How do you grip a protein surface where greasy side chains, acidic groups and open stretches of backbone lie side by side? The first need covering, while the others need polar partners to replace the water they lose. That is the problem posed by this site on an immunity protein 35 domain-containing protein from Nocardioides.

The target's sequence: MDVDDARRIAEAELARWNRALTPNRLKDPHATSPDADDEVVVTDIETHSRAWILHFASRRWVRTRAFSDQLVGTCPLVVEKETGSLHKYGSGEYAEFSMWLDETTQ

The starting design, a 78-residue minibinder: SLQKAIRELLRKIALVVKELKDADPNYSKDAVVARADKLIAPQPADVRSELSKDYLSAAIDFMMAPSSAPSFVRFGAQ

Every structure and every effect on binding here comes from computation, not experiment.

The binder meets the target with its first helix, its third helix and a loop near its C-terminus. Each candidate adds a few swaps to the current lead, and they carry forward only if that candidate takes over.

The first candidate, Leu51Glu + Phe62Tyr + Val73His, is predicted to bind more tightly than the start. On the third helix, Glu51 rests against target Phe67, where leucine had no steady contact, and Tyr62 keeps phenylalanine's partners, target Val72, Gly73 and Ser91. In the loop, His73 retains a backbone hydrogen bond to target Val72 and adds packing there and on Lys27. Broader coverage may explain the gain, though no single swap can claim it. This becomes the current lead.

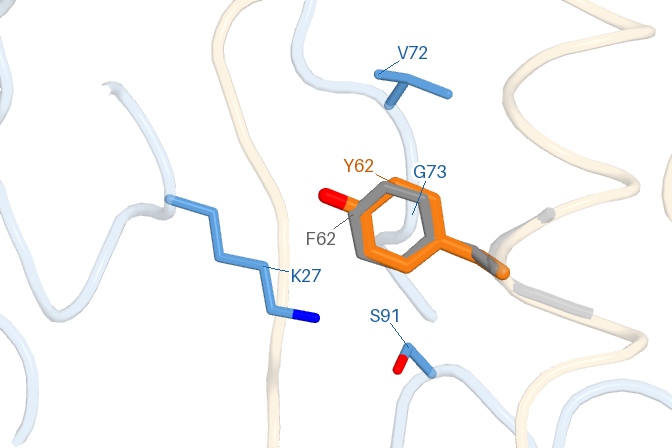
Phe62Tyr beside target Val72, Gly73 and Ser91, with the old side chain gray, the new one orange and target residues blue. The close-ups each come from a single predicted structure, whose polar contacts are dashed; some don't hold up in repeat predictions, and the text doesn't count them.

Tyr62Arg + Pro70Ala comes out looser than the current lead in the prediction. Arg62 makes a backbone hydrogen bond with target Ser91 but leaves Val72, and the loop's Ala70 loses proline's contact with target Trp17. Both swaps remove a ring from a nonpolar partner, a plausible cost.

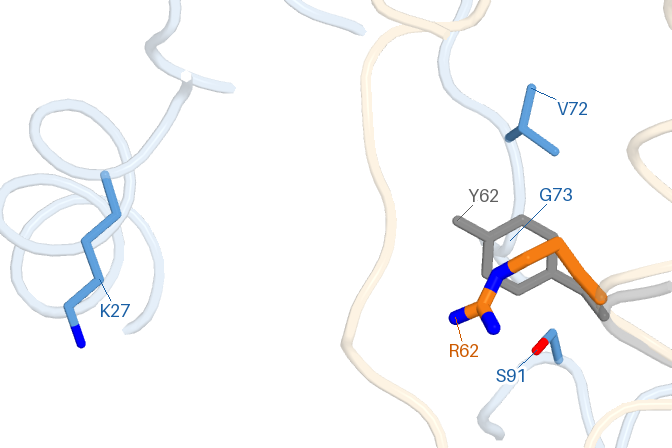
Tyr62Arg near target Val72, Gly73 and Ser91.

Gln3Phe + Glu51Val renders the modelled binder less sticky. On the first helix, Phe3 touches target Trp61 just as glutamine did. Val51 loses target Phe67, as do binder Leu2 and Ile6, so the extra grease apparently leaves that ring less covered.

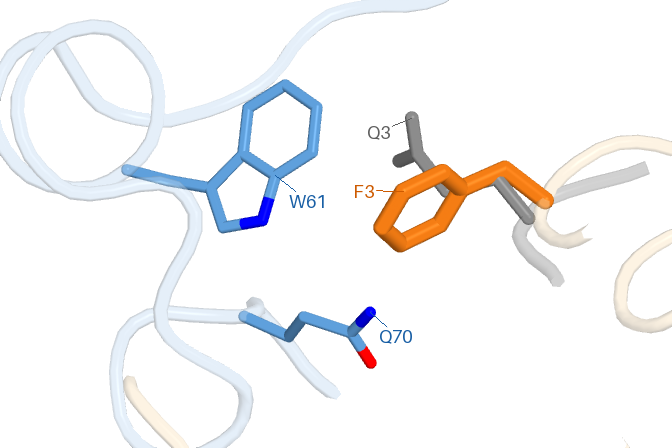
Gln3Phe with target Trp61 and Gln70.

With Tyr55Asp + Ala58Val, binding is expected to be far looser. In the lead's third helix, Tyr55 lies across target Phe67, Leu71 and Val72 and hydrogen-bonds to Leu71's backbone, while Ala58 meets that same Val72. The candidate cannot be placed reliably on the target, so its contacts are unknown. A charge on this oily patch, or crowding by valine, could be responsible.

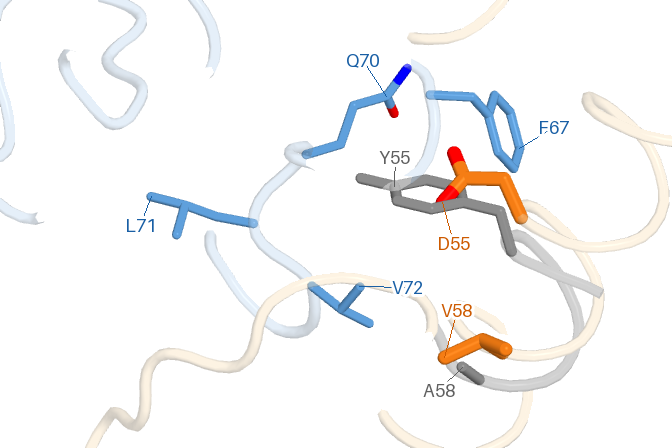
Tyr55Asp + Ala58Val with target Phe67, Leu71 and Val72.

The prediction flags Leu10Ile + Ser68Lys as tighter than the current lead. Ile10, on the first helix, keeps leucine's contact with target Tyr94. In the loop, serine only grazed target Glu93, whereas Lys68 lies against it and forms a salt bridge. Binder Ala69 also gains a backbone hydrogen bond with target Ser91. The loop offers the likelier explanation, but the swaps arrive together, and both pass into the new lead.

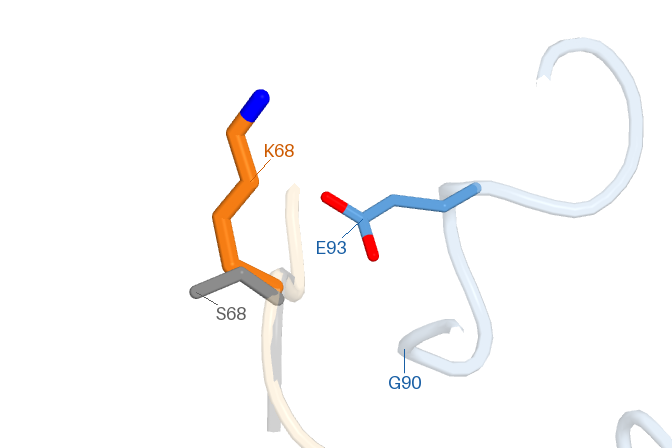
Ser68Lys beside target Gly90 and Glu93.

Arg7Tyr + Glu51Asp + Arg74Leu lowers the predicted stickiness. On the first helix, Tyr7 packs against target His55, Pro76 and Phe97 but gives up arginine's salt bridge to Asp44 and hydrogen bond to His55. The loop's Leu74 touches target Asp69 without pairing with its charge, while Asp51 stays on target Phe67. New packing seems a poor trade for lost salt bridges.

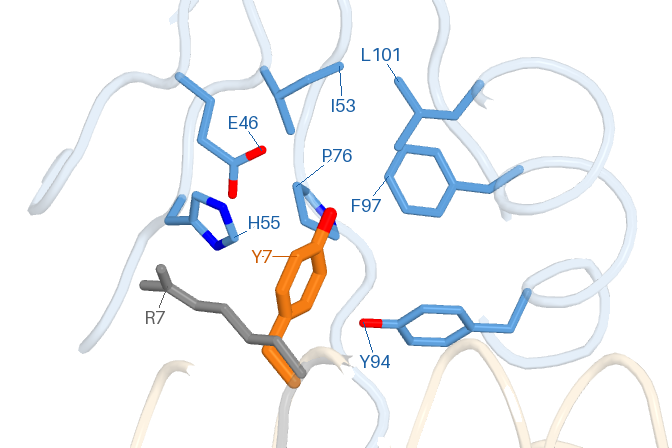
Arg7Tyr among target His55, Pro76 and Phe97.

Arg7Tyr + Tyr62Glu is computed to be looser than the current lead. Tyr7 makes the same trade as before. Glu62 finds a backbone hydrogen bond with target Ser91 but loses Val72, just as Arg62 did. Similar behavior from opposite charges suggests that the missing ring is the issue there.

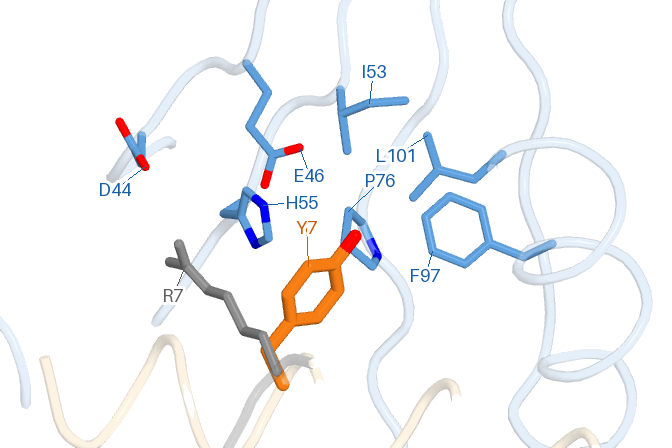
Arg7Tyr with target Asp44, Glu46 and His55.

Phe75Leu + Ala77Thr, both in the loop, comes out far looser in the model. Leu75 still touches target Phe67, keeps its backbone bond to Gln70 and adds contact with target Ser68. Neither residue at binder position 77 has a steady partner. Losing ring-against-ring packing may matter, but the contacts don't account for so large a drop.

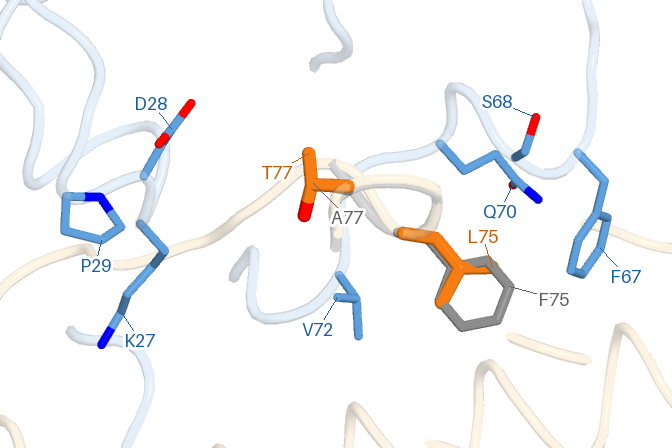
Phe75Leu + Ala77Thr near target Phe67, Ser68 and Gln70.

His73Tyr + Ala77Leu is expected to make the binder far less sticky. Tyr73 preserves histidine's contacts with target Val72, and Leu77 newly reaches target Lys27. Earlier in the loop, however, binder Ser67 and Ala69 lose their backbone hydrogen bonds to target Gly92 and Ser91. Perhaps the larger side chains pull the loop out of alignment.

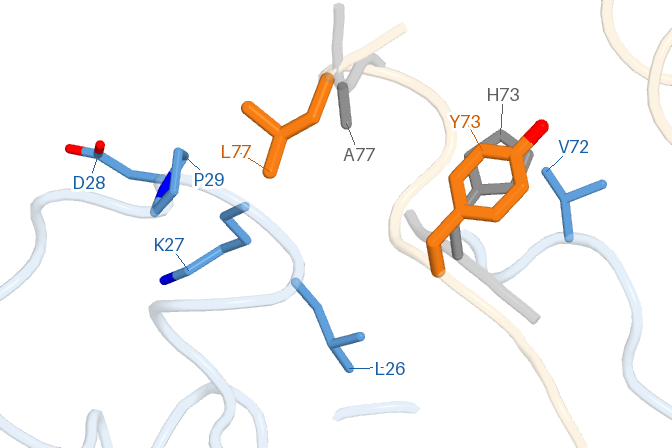
His73Tyr + Ala77Leu near target Lys27 and Val72.

Phe72Gln + Arg74Tyr is predicted to bind more loosely than the current lead. The loop's Phe72 nestles among target Trp17, Val40, Phe56, Leu71, Gly73 and Thr74. Glutamine gains a hydrogen bond to target Arg25 but lets go of Val40, Phe56 and Gly73. Tyr74 spreads over more surface and hydrogen-bonds to target Asp38 and Arg60, at the price of the Asp69 salt bridge. The new contacts apparently cannot repay an emptier pocket and a lost charge pair.

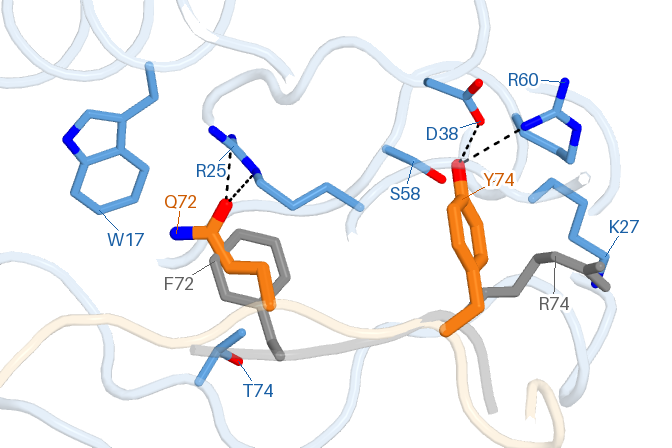
Phe72Gln + Arg74Tyr with target Trp17, Arg25, Asp38 and Arg60.

The model flags Ile6Met + Phe72Ser as far looser. Of the pocket's residues, Ser72 reaches only target Leu71, and on the first helix Met6 merely brushes target Phe67, where isoleucine sat snugly. Serine fills even less of the pocket than glutamine, which fits the steeper fall, though methionine may share the blame.

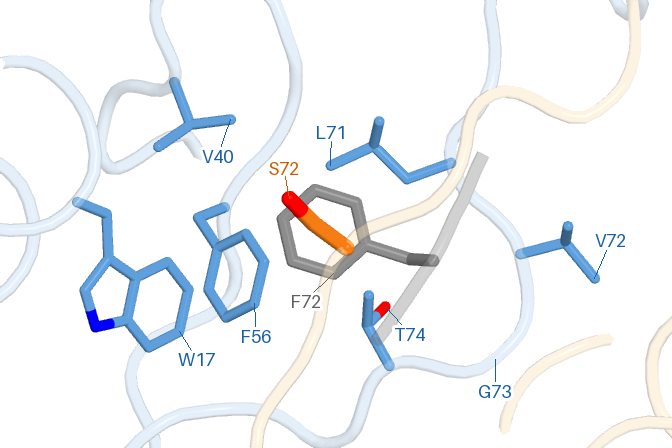
Phe72Ser among target Trp17, Val40, Phe56 and Leu71.

Ala14Leu + Tyr62Phe + Ala69Ile leaves the binder less sticky in the prediction. Leu14, on the first helix, keeps target Tyr94 and adds Ser91, but Ile69 loses the backbone bond to that serine and Phe62 retains only target Gly73. Phenylalanine reached all of tyrosine's partners in the starting design, so the bulkier companion swaps may be at fault.

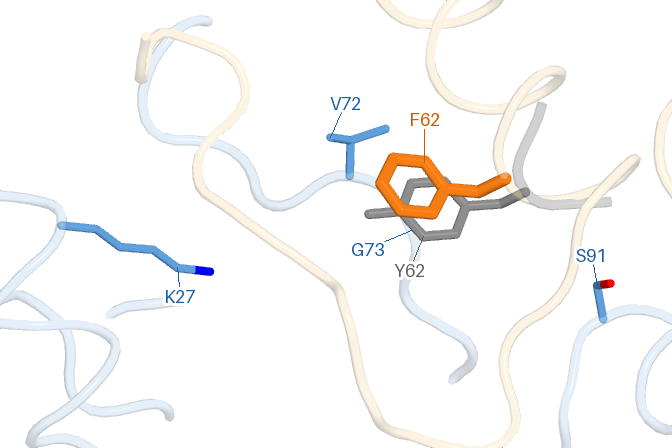
Tyr62Phe beside target Val72, Gly73 and Ser91.

Leu2Ile + Ala69Glu is computed to bind more tightly than the current lead. Ile2, at the start of the first helix, touches target Phe67 as leucine did, and Glu69 keeps the loop's backbone bond with target Ser91. Binder Ala14 regains contact with target Ala95, but so small a change doesn't clearly explain the gain. Both swaps carry forward into the new lead.

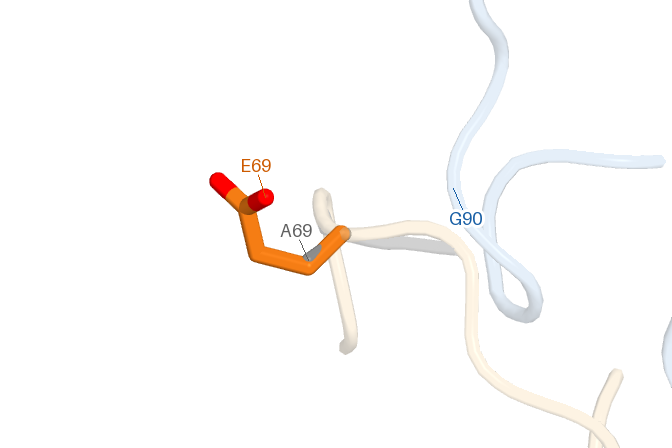
Ala69Glu near target Gly90.

Ile6Phe + Arg74Gly comes out far looser in the prediction. Gly74 has no side chain to pair with target Asp69, and it probably makes the loop floppier. Phe6 still meets target Phe67, but binder Ile2 loses that ring and Gln3 loses target Trp61, which hints at crowding along the first helix.

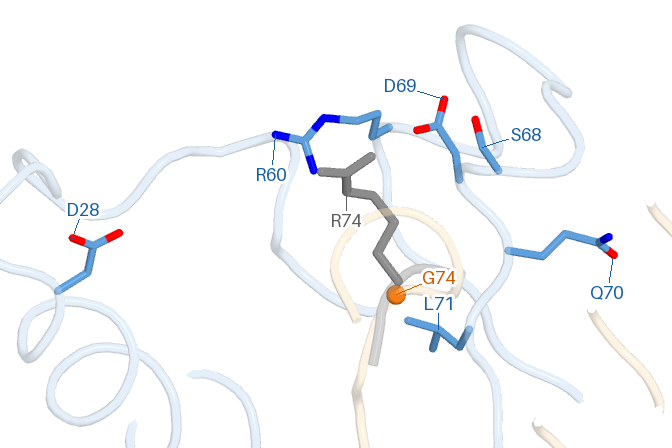
Arg74Gly with target Arg60, Asp69, Gln70 and Leu71.

Ile6Tyr + Glu69Lys + Ser71Gly renders the modelled binder far less sticky. Tyr6 sits on target Phe67, and again binder Ile2 loses its place there. Lys69 drops the backbone bond to target Ser91, Gly71 only skims the surface, as serine did, and binder Pro70 moves from target Trp17 to Lys88. The loop seems to have slipped, perhaps helped by glycine's flexibility.

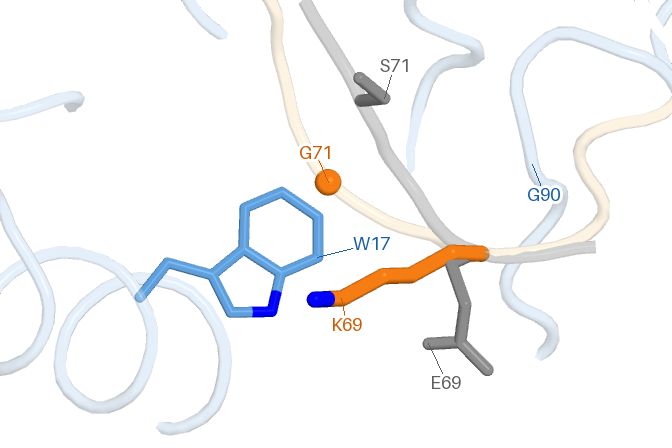
Glu69Lys + Ser71Gly near target Trp17 and Gly90, with the old binder laid onto the new pose.

With Glu51Pro + Pro70Asp + Phe72Leu, binding is expected to be far looser than in the current lead. Asp70 leaves target Trp17, and Leu72 holds only Trp17 and Thr74 of the pocket, suggesting that grease alone cannot replace the ring's size and shape. Pro51 still touches target Phe67, although proline may strain the third helix.

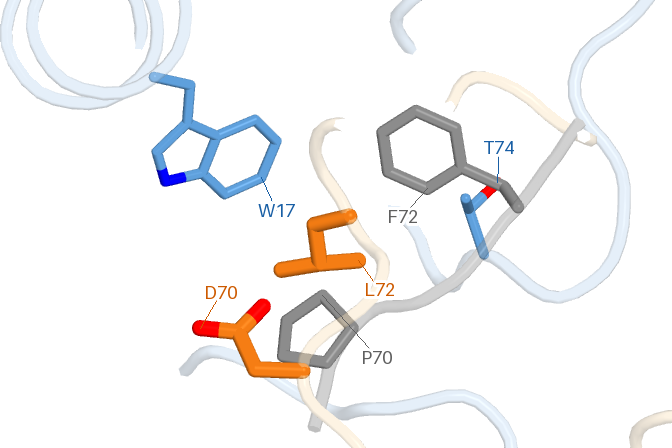
Pro70Asp + Phe72Leu near target Trp17 and Thr74, with the old binder laid onto the new pose.

The best design overall is the lead that emerges from Leu2Ile + Ala69Glu. It carries Leu2Ile + Leu10Ile + Leu51Glu + Phe62Tyr + Ser68Lys + Ala69Glu + Val73His and is predicted to bind far more tightly than the start.

Its sequence: SIQKAIRELIRKIALVVKELKDADPNYSKDAVVARADKLIAPQPADVRSEESKDYLSAAIDYMMAPSKEPSFHRFGAQ

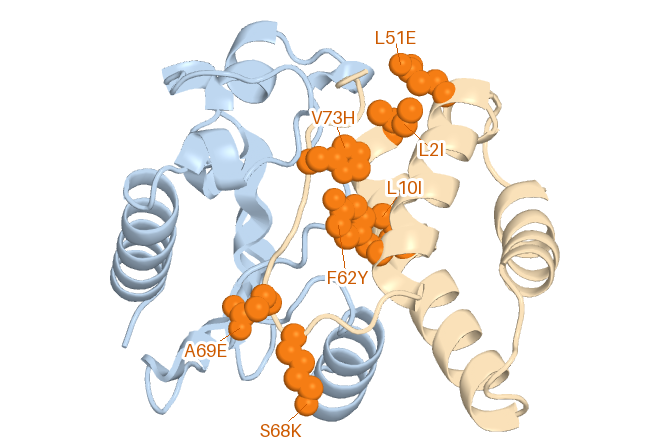
The whole final complex, with the target pale blue, the binder pale orange and the side chains that differ from the start as orange spheres.

So what does this target want? Since swaps always come in groups, each preference is an inference. The predictions favor aromatic rings on the target's nonpolar patches: binder Phe72 in the pocket lined by Trp17, Val40 and Phe56, Tyr55 and Phe75 against target Phe67, and Tyr62 over target Val72. Around those rings they favor compact packing, with binder Pro70 on target Trp17, isoleucines at 2, 6 and 10, and alanines at 14, 58 and 77.

They also favor positive side chains facing the target's acids: binder Arg7 at Asp44, Arg74 at Asp69 and Lys68 beside Glu93. The loop does best when the backbone at binder positions 67, 69, 73, 75 and 76 stays hydrogen-bonded to the target's backbone. The predictions argue against shrinking the rings or replacing them with charges, trading salt bridges for extra packing, putting aromatic bulk at position 6, and introducing glycine into the middle of the loop.